User: The target is ManO, a regulator of the mannose operon from Bacilli, or possibly one domain of it: MRTILATNNSEIFYETKGTAYLGVVENGKIILGDAGFEFEYKNPRRGQNIFFTWSSIKSAEVDVSISGKLGQQFSLILDTQAKVRFSSKDSGSILKKVAEYVGKENIVRAPSLLDPFRRAFKK
The starting binder is a nanobody: EVQLVESGGGLVQTGDSLRLSCAASGSTSGILFSAWFRQAPGKQRELVARVFINGSTSYADFAKVRFTISRDTAKQTVYLQMSSLRPEDTAVYYCAVELLLEWYWGQGTQVTVSS

A model of the two together, with the target as the first chain:
């Protein structure tokens, strides 16, 4: 009998629709729980949920307009220095919850909209 | 910056298996995932499979059953094991990585499946 791996989060505190930018645009759900930040593909046969423990997330960068309005896109910066980019209409609520785990000082304004990191995605 | 070199392509027959390799060199710190894409003549480039730094995988529907992506971290190499090949799998296969939100691509390796 094989050991069945537990789900990533055992308790979900917040979930909402979101988009992940993973070479192609992936629609799904962003799930924030006791163990971490989780992305579930809209089609569950697409693959395993993408999961980052709270301790693996060092900071987040959120797009902010020239007028100071919070944008829908943000990136998580991981302990490996890797970045993963998401979008949601609920980015404010998501980042408020993330801040509870990584600290408000680690939720920062993303660099310029012309930042070279953003030009790598084809959307 | 990272350089990617694909190998393992070639001409095979329907039903054959083939393993593609993608060797990475240079700075690999900050890679989020490695992937295989393919582009058949007259078609748009399409995702085949991804493997994330934590080992989780995802596949396009056409690849889910017949293809397996894997990674050998010690060799900095990503593989695509293709089984039960069909003529519609004929394409140039590209290795890619996402590093700091930028894409880096190999030059591609041709796979041709004859009936």
């Amino acid at each position: 009998m094989r050991t069945i791996l537990a789900t990533n989060n055992s308790e979900i505190f917040y979930e909402t629709k979101g988009t992940a930018y993973l070479g192609v645009v992936e629609n799904g759900k962003i799930i924030l729980g006791d163990a971490g930040f989780e992305f579930e593909y809209k089609n569950p046969r697409r693959g395993q949920n993408i999961f980052f423990t709270w301790s693996s997330i060092k900071s987040a960068e959120v797009d902010v307009s020239i007028s100071g309005k919070l944008g829908q896109q943000f990136s998580l910066i991981l302990d490996t220095q890797a970045k993963v980019r998401f979008s949601s209409k609920d980015s404010g609520s998501i980042l408020k919850k993330v801040a509870e785990y990584v600290g408000k000082e680690n939720i920062v304004r993303a660099p310029s909209l012309l930042d070279p990191f953003r030009r790598a995605f084809k959307k | 910056e990272v350089q990617l070199v694909e190998s393992g392509g070639g001409l095979v027959q329907t039903g054959d298996s083939l393993r593609l390799s993608c060797a990475a060199s240079g700075s690999t710190s900050g890679i989020l995932f490695s992937a295989w894409f393919r582009q058949a003549p007259g078609k748009q480039r399409e995702l085949v499979a991804r493997v994330f730094i934590n080992g989780s995988t995802s596949y396009a529907d056409f690849a889910k059953v017949r293809f397996t992506i894997s990674r050998d971290t010690a060799k900095q190499t990503v593989y695509l094991q293709m089984s039960s090949l069909r003529p519609e799998d004929t394409a140039v296969y590209y290795c890619a990585v996402e590093l700091l939100l930028e894409w880096y691509w190999g030059q591609g390796t041709q796979v041709t499946v004859s009936s």
Where does it sit?

Model: It is modelled against the target's strands and loops around Leu22 to Glu26, Arg45 to Phe52, and Thr80 to Arg85. All three CDR loops and a little framework take part, and numbering is sequential along each chain. Every structure and outcome here is computed, with no laboratory measurement behind it.

User: Would glutamine in place of the binder's Arg50 hurt how it sticks to the target?

Model: Yes, it's predicted to hurt badly. In CDR2, Arg50 forms a salt bridge with the target's Glu26 and hydrogen bonds to its Tyr41 and Leu22 backbone. Glutamine is shorter and uncharged, which probably explains why the mutant has no reliable docked position.

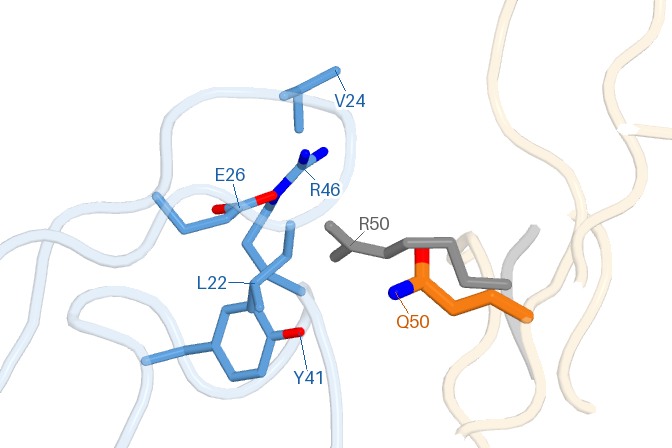
Glutamine in place of Arg50, with the old side chain gray, the new one orange, and the target's Leu22, Glu26 and Tyr41 blue. Each close-up shows one of several predicted models, with close polar atoms joined by dashes; the text goes by what most predictions agree on, which may be fewer bonds.

User: What is the net effect of arginine in place of Trp103?

Model: A large predicted loss in binding. This CDR3 tryptophan lies against the target's Gly23, and with arginine no dependable complex emerges. Glycine leaves the backbone exposed, which may suit a flat ring better than a flexible, charged chain.

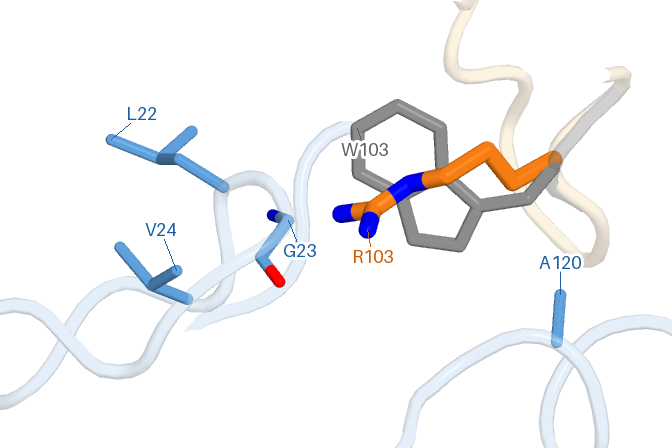
Arginine in place of Trp103, overlaid on the earlier pose beside the target's Leu22, Gly23 and Val24.

User: Estimate the effect of glutamine in place of Ser29 together with glutamate in place of Asn54.

Model: It likely improves binding greatly. Both original residues only graze the target. Now Gln29 in CDR1 rests on the target's Gln81, while Glu54 in CDR2 meets its Ile50 and hydrogen bonds to its Phe51 backbone. The longer reach seems to outweigh losses elsewhere, including Arg50's bond to the target's Tyr41, though neither replacement can take sole credit. This mutant becomes the baseline.

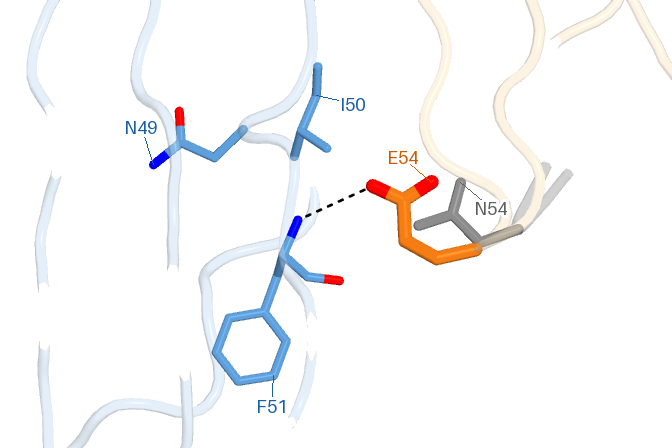
Glutamate in place of Asn54, near the target's Asn49, Ile50 and Phe51.

User: Would you expect tryptophan in place of Tyr59 to loosen the hold?

Model: No, the predicted hold is about the same, so tyrosine stays. Position 59 bonds backbone to backbone with the target's Arg46, which either residue can do. The ring merely trades contact with the target's Arg2 for Gly47.

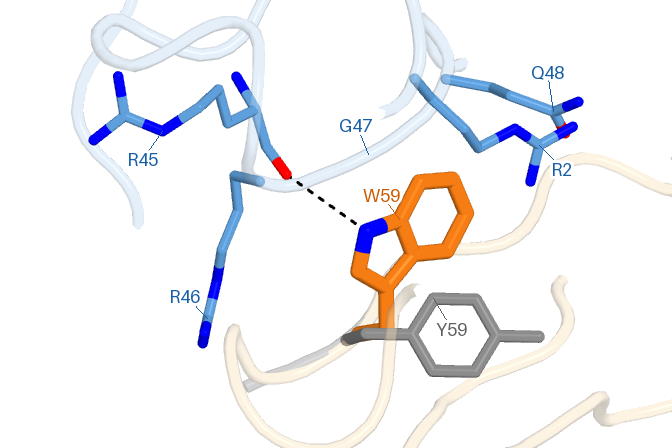
Tryptophan in place of Tyr59, with the target's Arg2, Arg46 and Gly47.

User: How does glutamine in place of Thr57 change binding?

Model: It should leave binding as is, and the baseline stands. This CDR2 threonine bonds to the target's Gln48 through both backbone and side chain. Glutamine keeps only the backbone bonds, suggesting that the hydroxyl is dispensable.

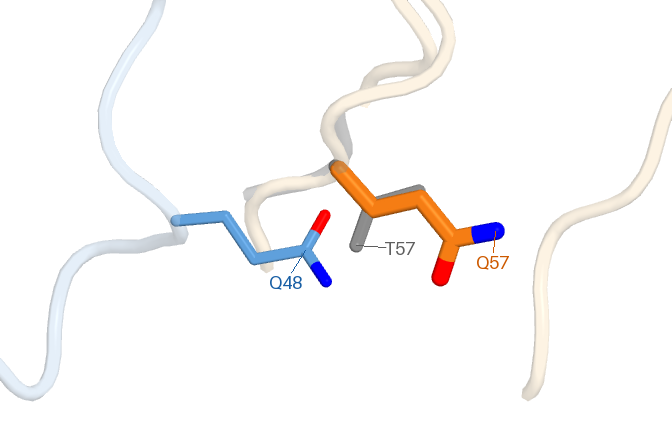
Glutamine in place of Thr57, beside the target's Gln48.

User: Would glutamine in place of Ile31, with phenylalanine in place of Leu101, tighten or loosen the grip?

Model: Loosen it, by prediction. Either residue at 31 only brushes the target's Ala82. In CDR3, Phe101 keeps leucine's contacts with the target's Lys83 and Arg85 and adds Val84, while framework Lys64 loses its bond to the target's Arg45 backbone. These contacts don't reveal which replacement is responsible, and neither is kept.

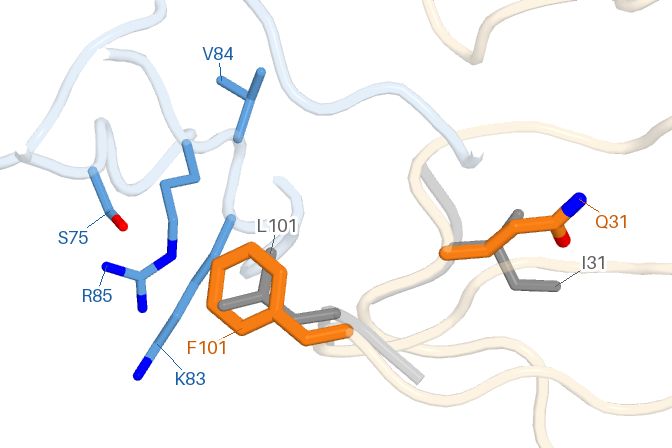
Phenylalanine in place of Leu101 and glutamine in place of Ile31, with the target's Lys83, Val84 and Arg85.

User: Would alanine in place of Gly30 hurt binding?

Model: No, it should help, and this becomes the baseline. The CDR1 glycine makes a backbone hydrogen bond with the target's Thr80. Alanine gives that up and settles against the target's Gln81, taking over that contact from Gln29. Its methyl group may fit snugly while steadying the loop.

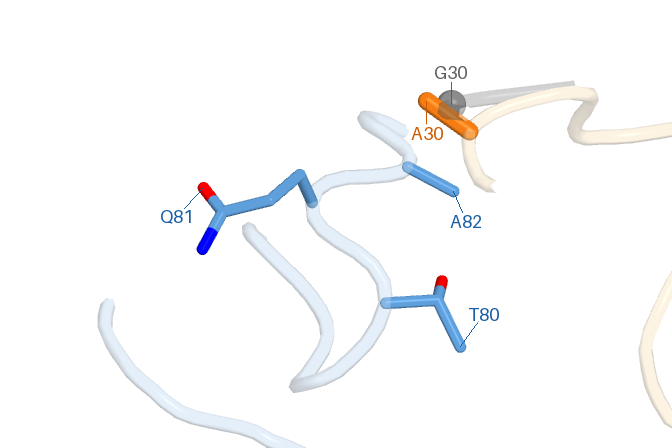
Alanine in place of Gly30, near the target's Thr80, Gln81 and Ala82.

User: What is the net effect of leucine in place of Ala30?

Model: A net loss in predicted binding, so alanine stays. Leucine still touches the target's Gln81, and Gln29 even gains a backbone bond to the target's Thr80. The contacts don't explain the drop, though the extra bulk may sit awkwardly.

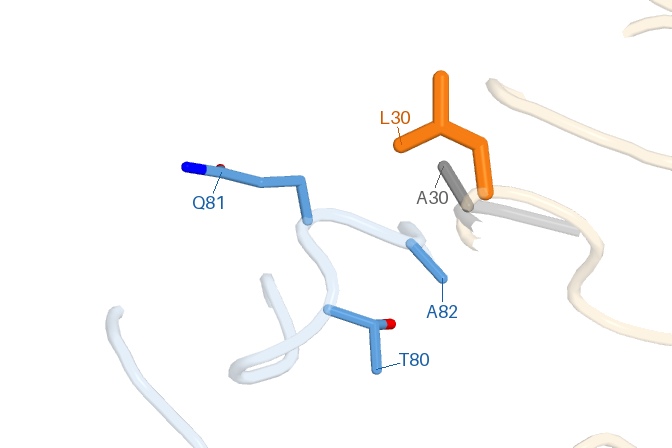
Leucine in place of Ala30, near the target's Thr80, Gln81 and Ala82.

User: Estimate the effect of serine in place of Gln29.

Model: It likely maintains binding, and glutamine stays. Both residues only skim the target's Thr80. With Ala30 present, this side chain seems to matter little, which hints that Glu54 supplies the lasting benefit of that earlier pair.

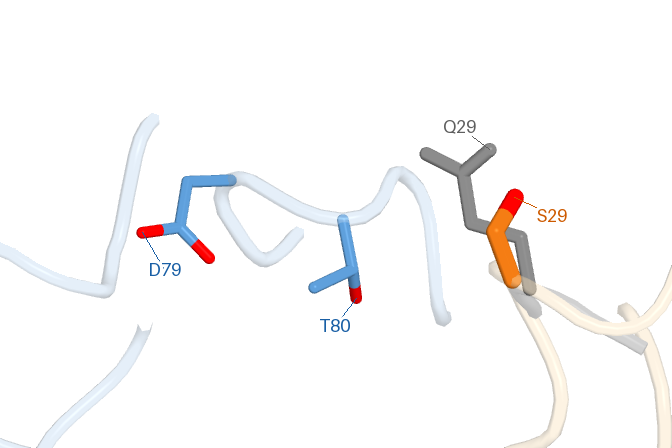
Serine in place of Gln29, near the target's Asp79 and Thr80.

User: Would you expect glycine in place of both Ala30 and Leu100 to loosen the hold?

Model: Yes, it's predicted to loosen, and the baseline stands. Gly30 swaps contact with the target's Gln81 for the old Thr80 backbone bond. In CDR3, Gly100 loses leucine's faint touch on the target's Gln81 and Lys83. Undoing the helpful alanine could account for the loss, leaving Leu100's part unclear.

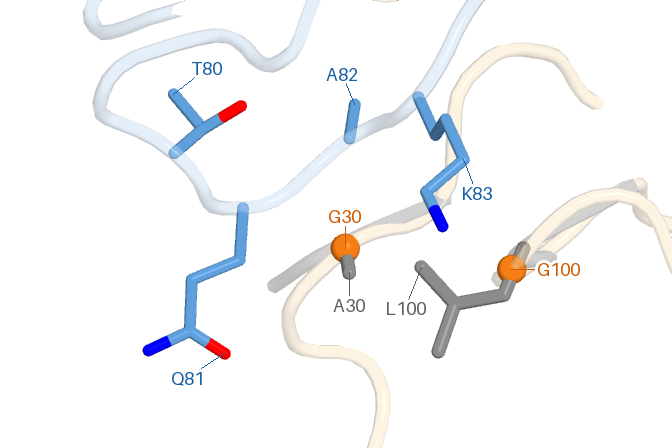
Glycine in place of Ala30 and Leu100, with the target's Thr80, Gln81 and Lys83.

User: How does tryptophan in place of Glu98 change binding?

Model: It boosts predicted binding, giving a new baseline. The CDR3 glutamate hardly reaches the target's Tyr21, Leu22 and Gly23, whereas tryptophan lies on Gly23. The binder's Trp103 gains a hydrogen bond to that glycine's backbone, and its Leu32 gains contact with the target's Phe52 and Ala82. A broad ring plausibly covers this patch better than a carboxylate, although the binder's Phe33 loses its own Gly23 contact.

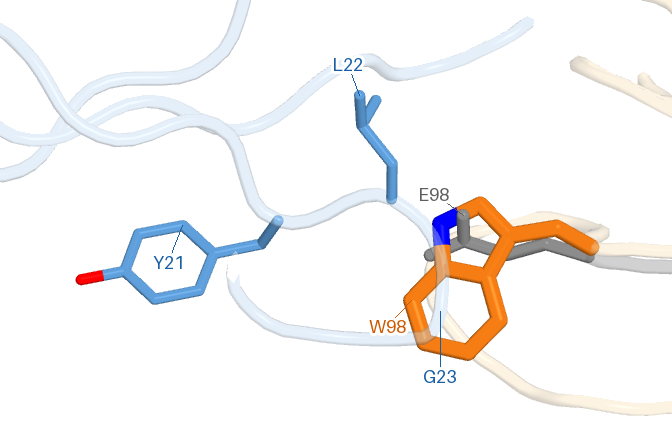
Tryptophan in place of Glu98, with the target's Tyr21, Leu22 and Gly23.

User: Would aspartate in place of Trp98 tighten or loosen the grip?

Model: Likely loosen it, so tryptophan stays. Aspartate scarcely meets the target's Tyr21 and Gly23, and the binder's Leu32 loses both new contacts. Both acidic residues trail tryptophan here, suggesting a preference for a large, uncharged surface.

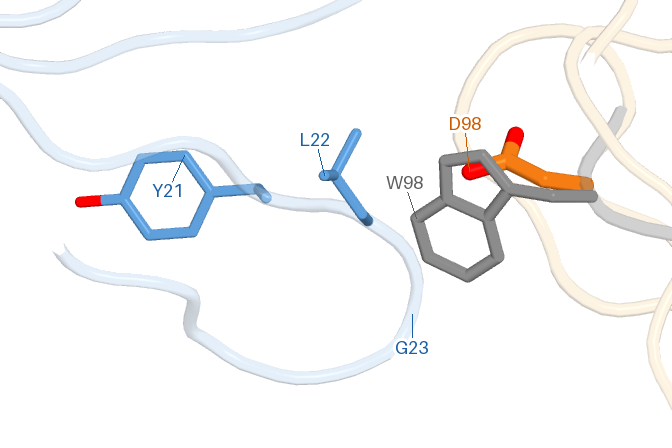
Aspartate in place of Trp98, with the target's Tyr21, Leu22 and Gly23.

User: Would tryptophan in place of Glu54 hurt binding?

Model: Yes, it's predicted to hurt, and glutamate stays. The ring touches the target's Ile50 and Phe52 but loses the hydrogen bond to its Phe51 backbone. The backbone-to-backbone bond between the binder's Thr57 and the target's Gln48 also goes. This strand edge apparently favors a hydrogen bond acceptor over bulk.

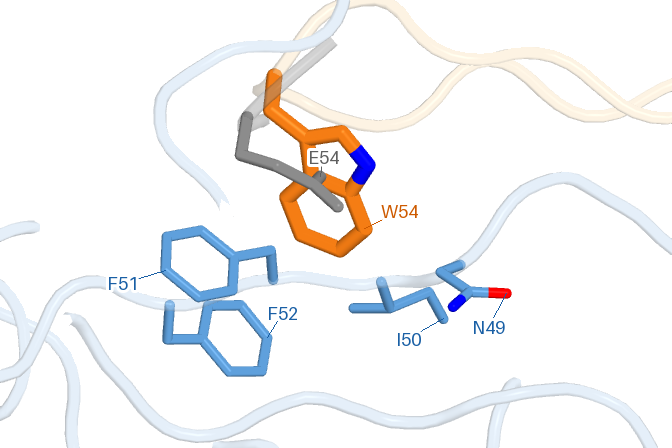
Tryptophan in place of Glu54, with the target's Ile50, Phe51 and Phe52.

User: What is the net effect of glutamate in place of Ala30 plus valine in place of the binder's Phe52?

Model: A predicted net loss, so neither is kept. Glu30 still rests on the target's Gln81. In CDR2, phenylalanine spans the target's Leu22 and Ile50, but valine reaches only Ile50, and the binder's Tyr59 loses its backbone bond to the target's Arg46. Reduced hydrophobic cover, a larger residue at 30, or both could be responsible.

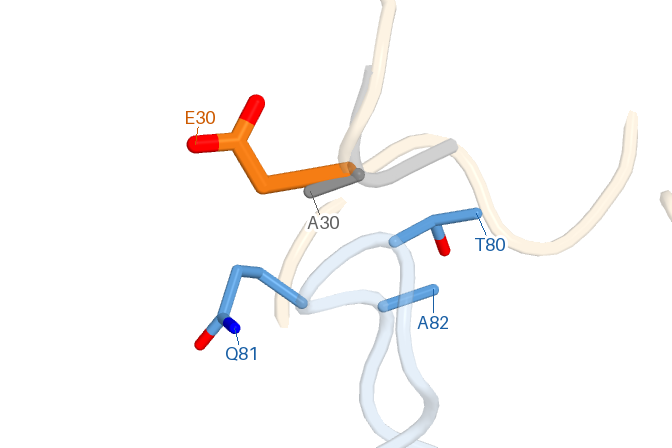
Glutamate in place of Ala30, near the target's Thr80, Gln81 and Ala82.

User: Estimate the effect of aspartate in place of Glu54 with tyrosine in place of Leu101.

Model: It likely maintains binding, leaving the baseline unchanged. Asp54 preserves the Ile50 contact and Phe51 backbone bond on the target, consistent with either carboxylate serving. Tyr101 adds a hydrogen bond to the target's Ser75 and contact with its Val84, yet the pair brings no clear gain.

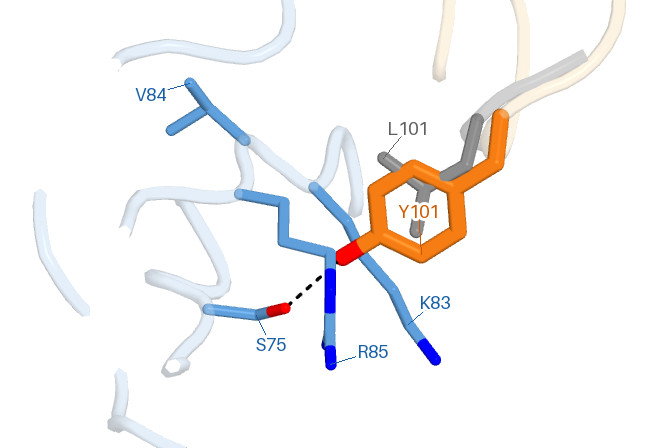
Tyrosine in place of Leu101, with the target's Ser75, Lys83, Val84 and Arg85.

User: Would you expect arginine in place of Thr57, with histidine in place of Trp103, to loosen the hold?

Model: Yes, the predicted hold loosens drastically. The mutant has no trustworthy placement, so Thr57's bonds to the target's Gln48 and Trp103's contacts with its Gly23 have no counterparts to compare. The earlier loss at 103 makes the smaller ring a suspect, but Arg57 may also contribute. Both are dropped.

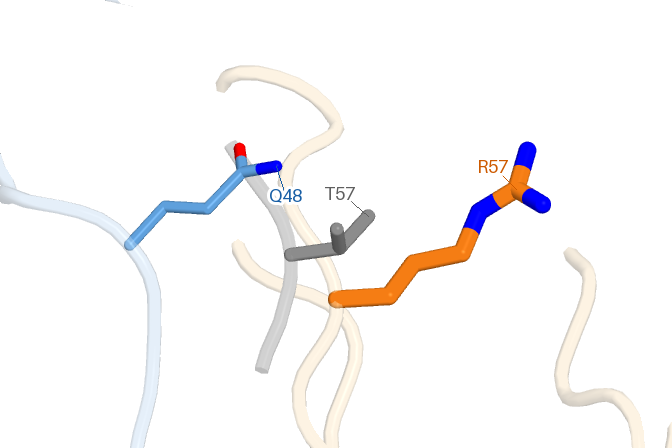
Arginine in place of Thr57, beside the target's Gln48.

User: How does isoleucine in place of Thr57 change binding?

Model: It is expected to leave binding as is, and threonine stays. Like glutamine, isoleucine loses the side-chain bond to the target's Gln48 but keeps the backbone bonds. Polar and nonpolar residues both fit, so the backbone probably does the work.

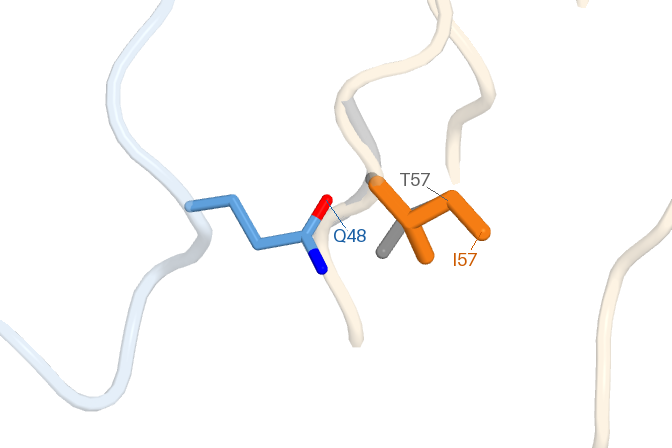
Isoleucine in place of Thr57, beside the target's Gln48.

User: Would serine in place of Gly55 tighten or loosen the grip?

Model: Neither, likely, so glycine stays. Both residues make only glancing contact with the target's Gln48, and the added hydroxyl finds no partner on the target.

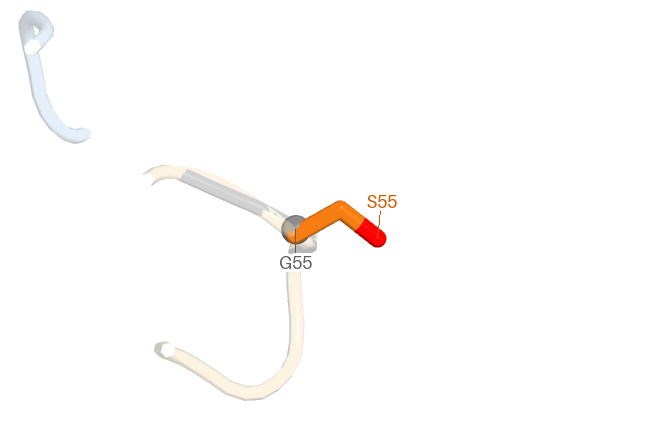
Serine in place of Gly55, with no target residue close enough to be drawn.

User: With Trp98 now present, would serine in place of Gln29 hurt?

Model: No, likely no real effect, and glutamine stays. In this baseline it leans on the target's Thr80, which serine only brushes, but that contact appears to count for little.

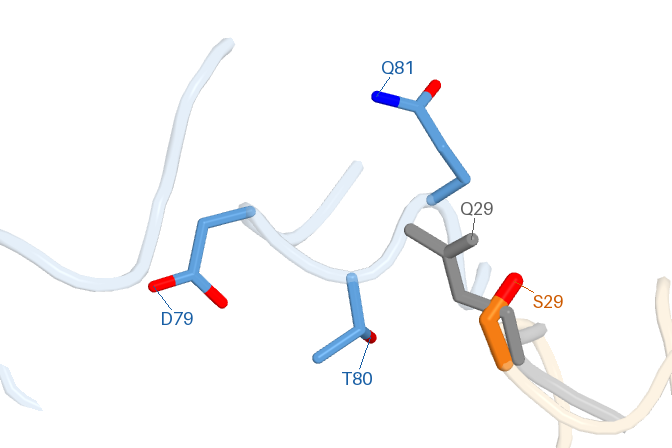
Serine in place of Gln29, near the target's Asp79, Thr80 and Gln81.

User: Which design comes out best?

Model: The baseline carrying Gln29, Ala30, Glu54 and Trp98, which has a confidently modelled interface and is predicted to bind far better than the start: EVQLVESGGGLVQTGDSLRLSCAASGSTQAILFSAWFRQAPGKQRELVARVFIEGSTSYADFAKVRFTISRDTAKQTVYLQMSSLRPEDTAVYYCAVWLLLEWYWGQGTQVTVSS

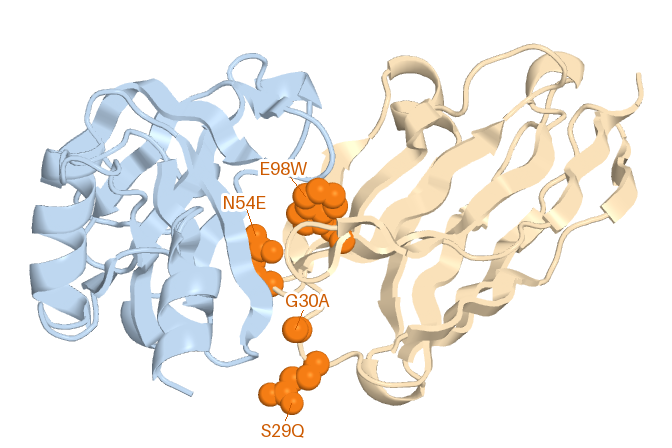
The whole final complex, with the target pale blue, the binder pale orange, and side chains that differ from the start as orange spheres.

User: What does this target want from a binder?

Model: The predictions favor arginine at binder position 50, paired with the target's Glu26, and tryptophans at 98 and 103 over its Gly23. They favor a carboxylate at 54 for the target's Phe51 backbone and a small alanine at 30 against its Gln81. Hydrophobic contacts from the binder's Leu32, Phe33, Phe52 and Leu101 complete the modelled interface, though none is tested alone.

Binder positions 57 and 59 seem to work through backbone bonds to the target's Gln48 and Arg46. They tolerate some variety, as do 29 and 55.

The predictions argue against giving up Arg50 or Trp103 above all, and also against an acid at 98, a bulky ring at 54, and glycine or leucine at 30.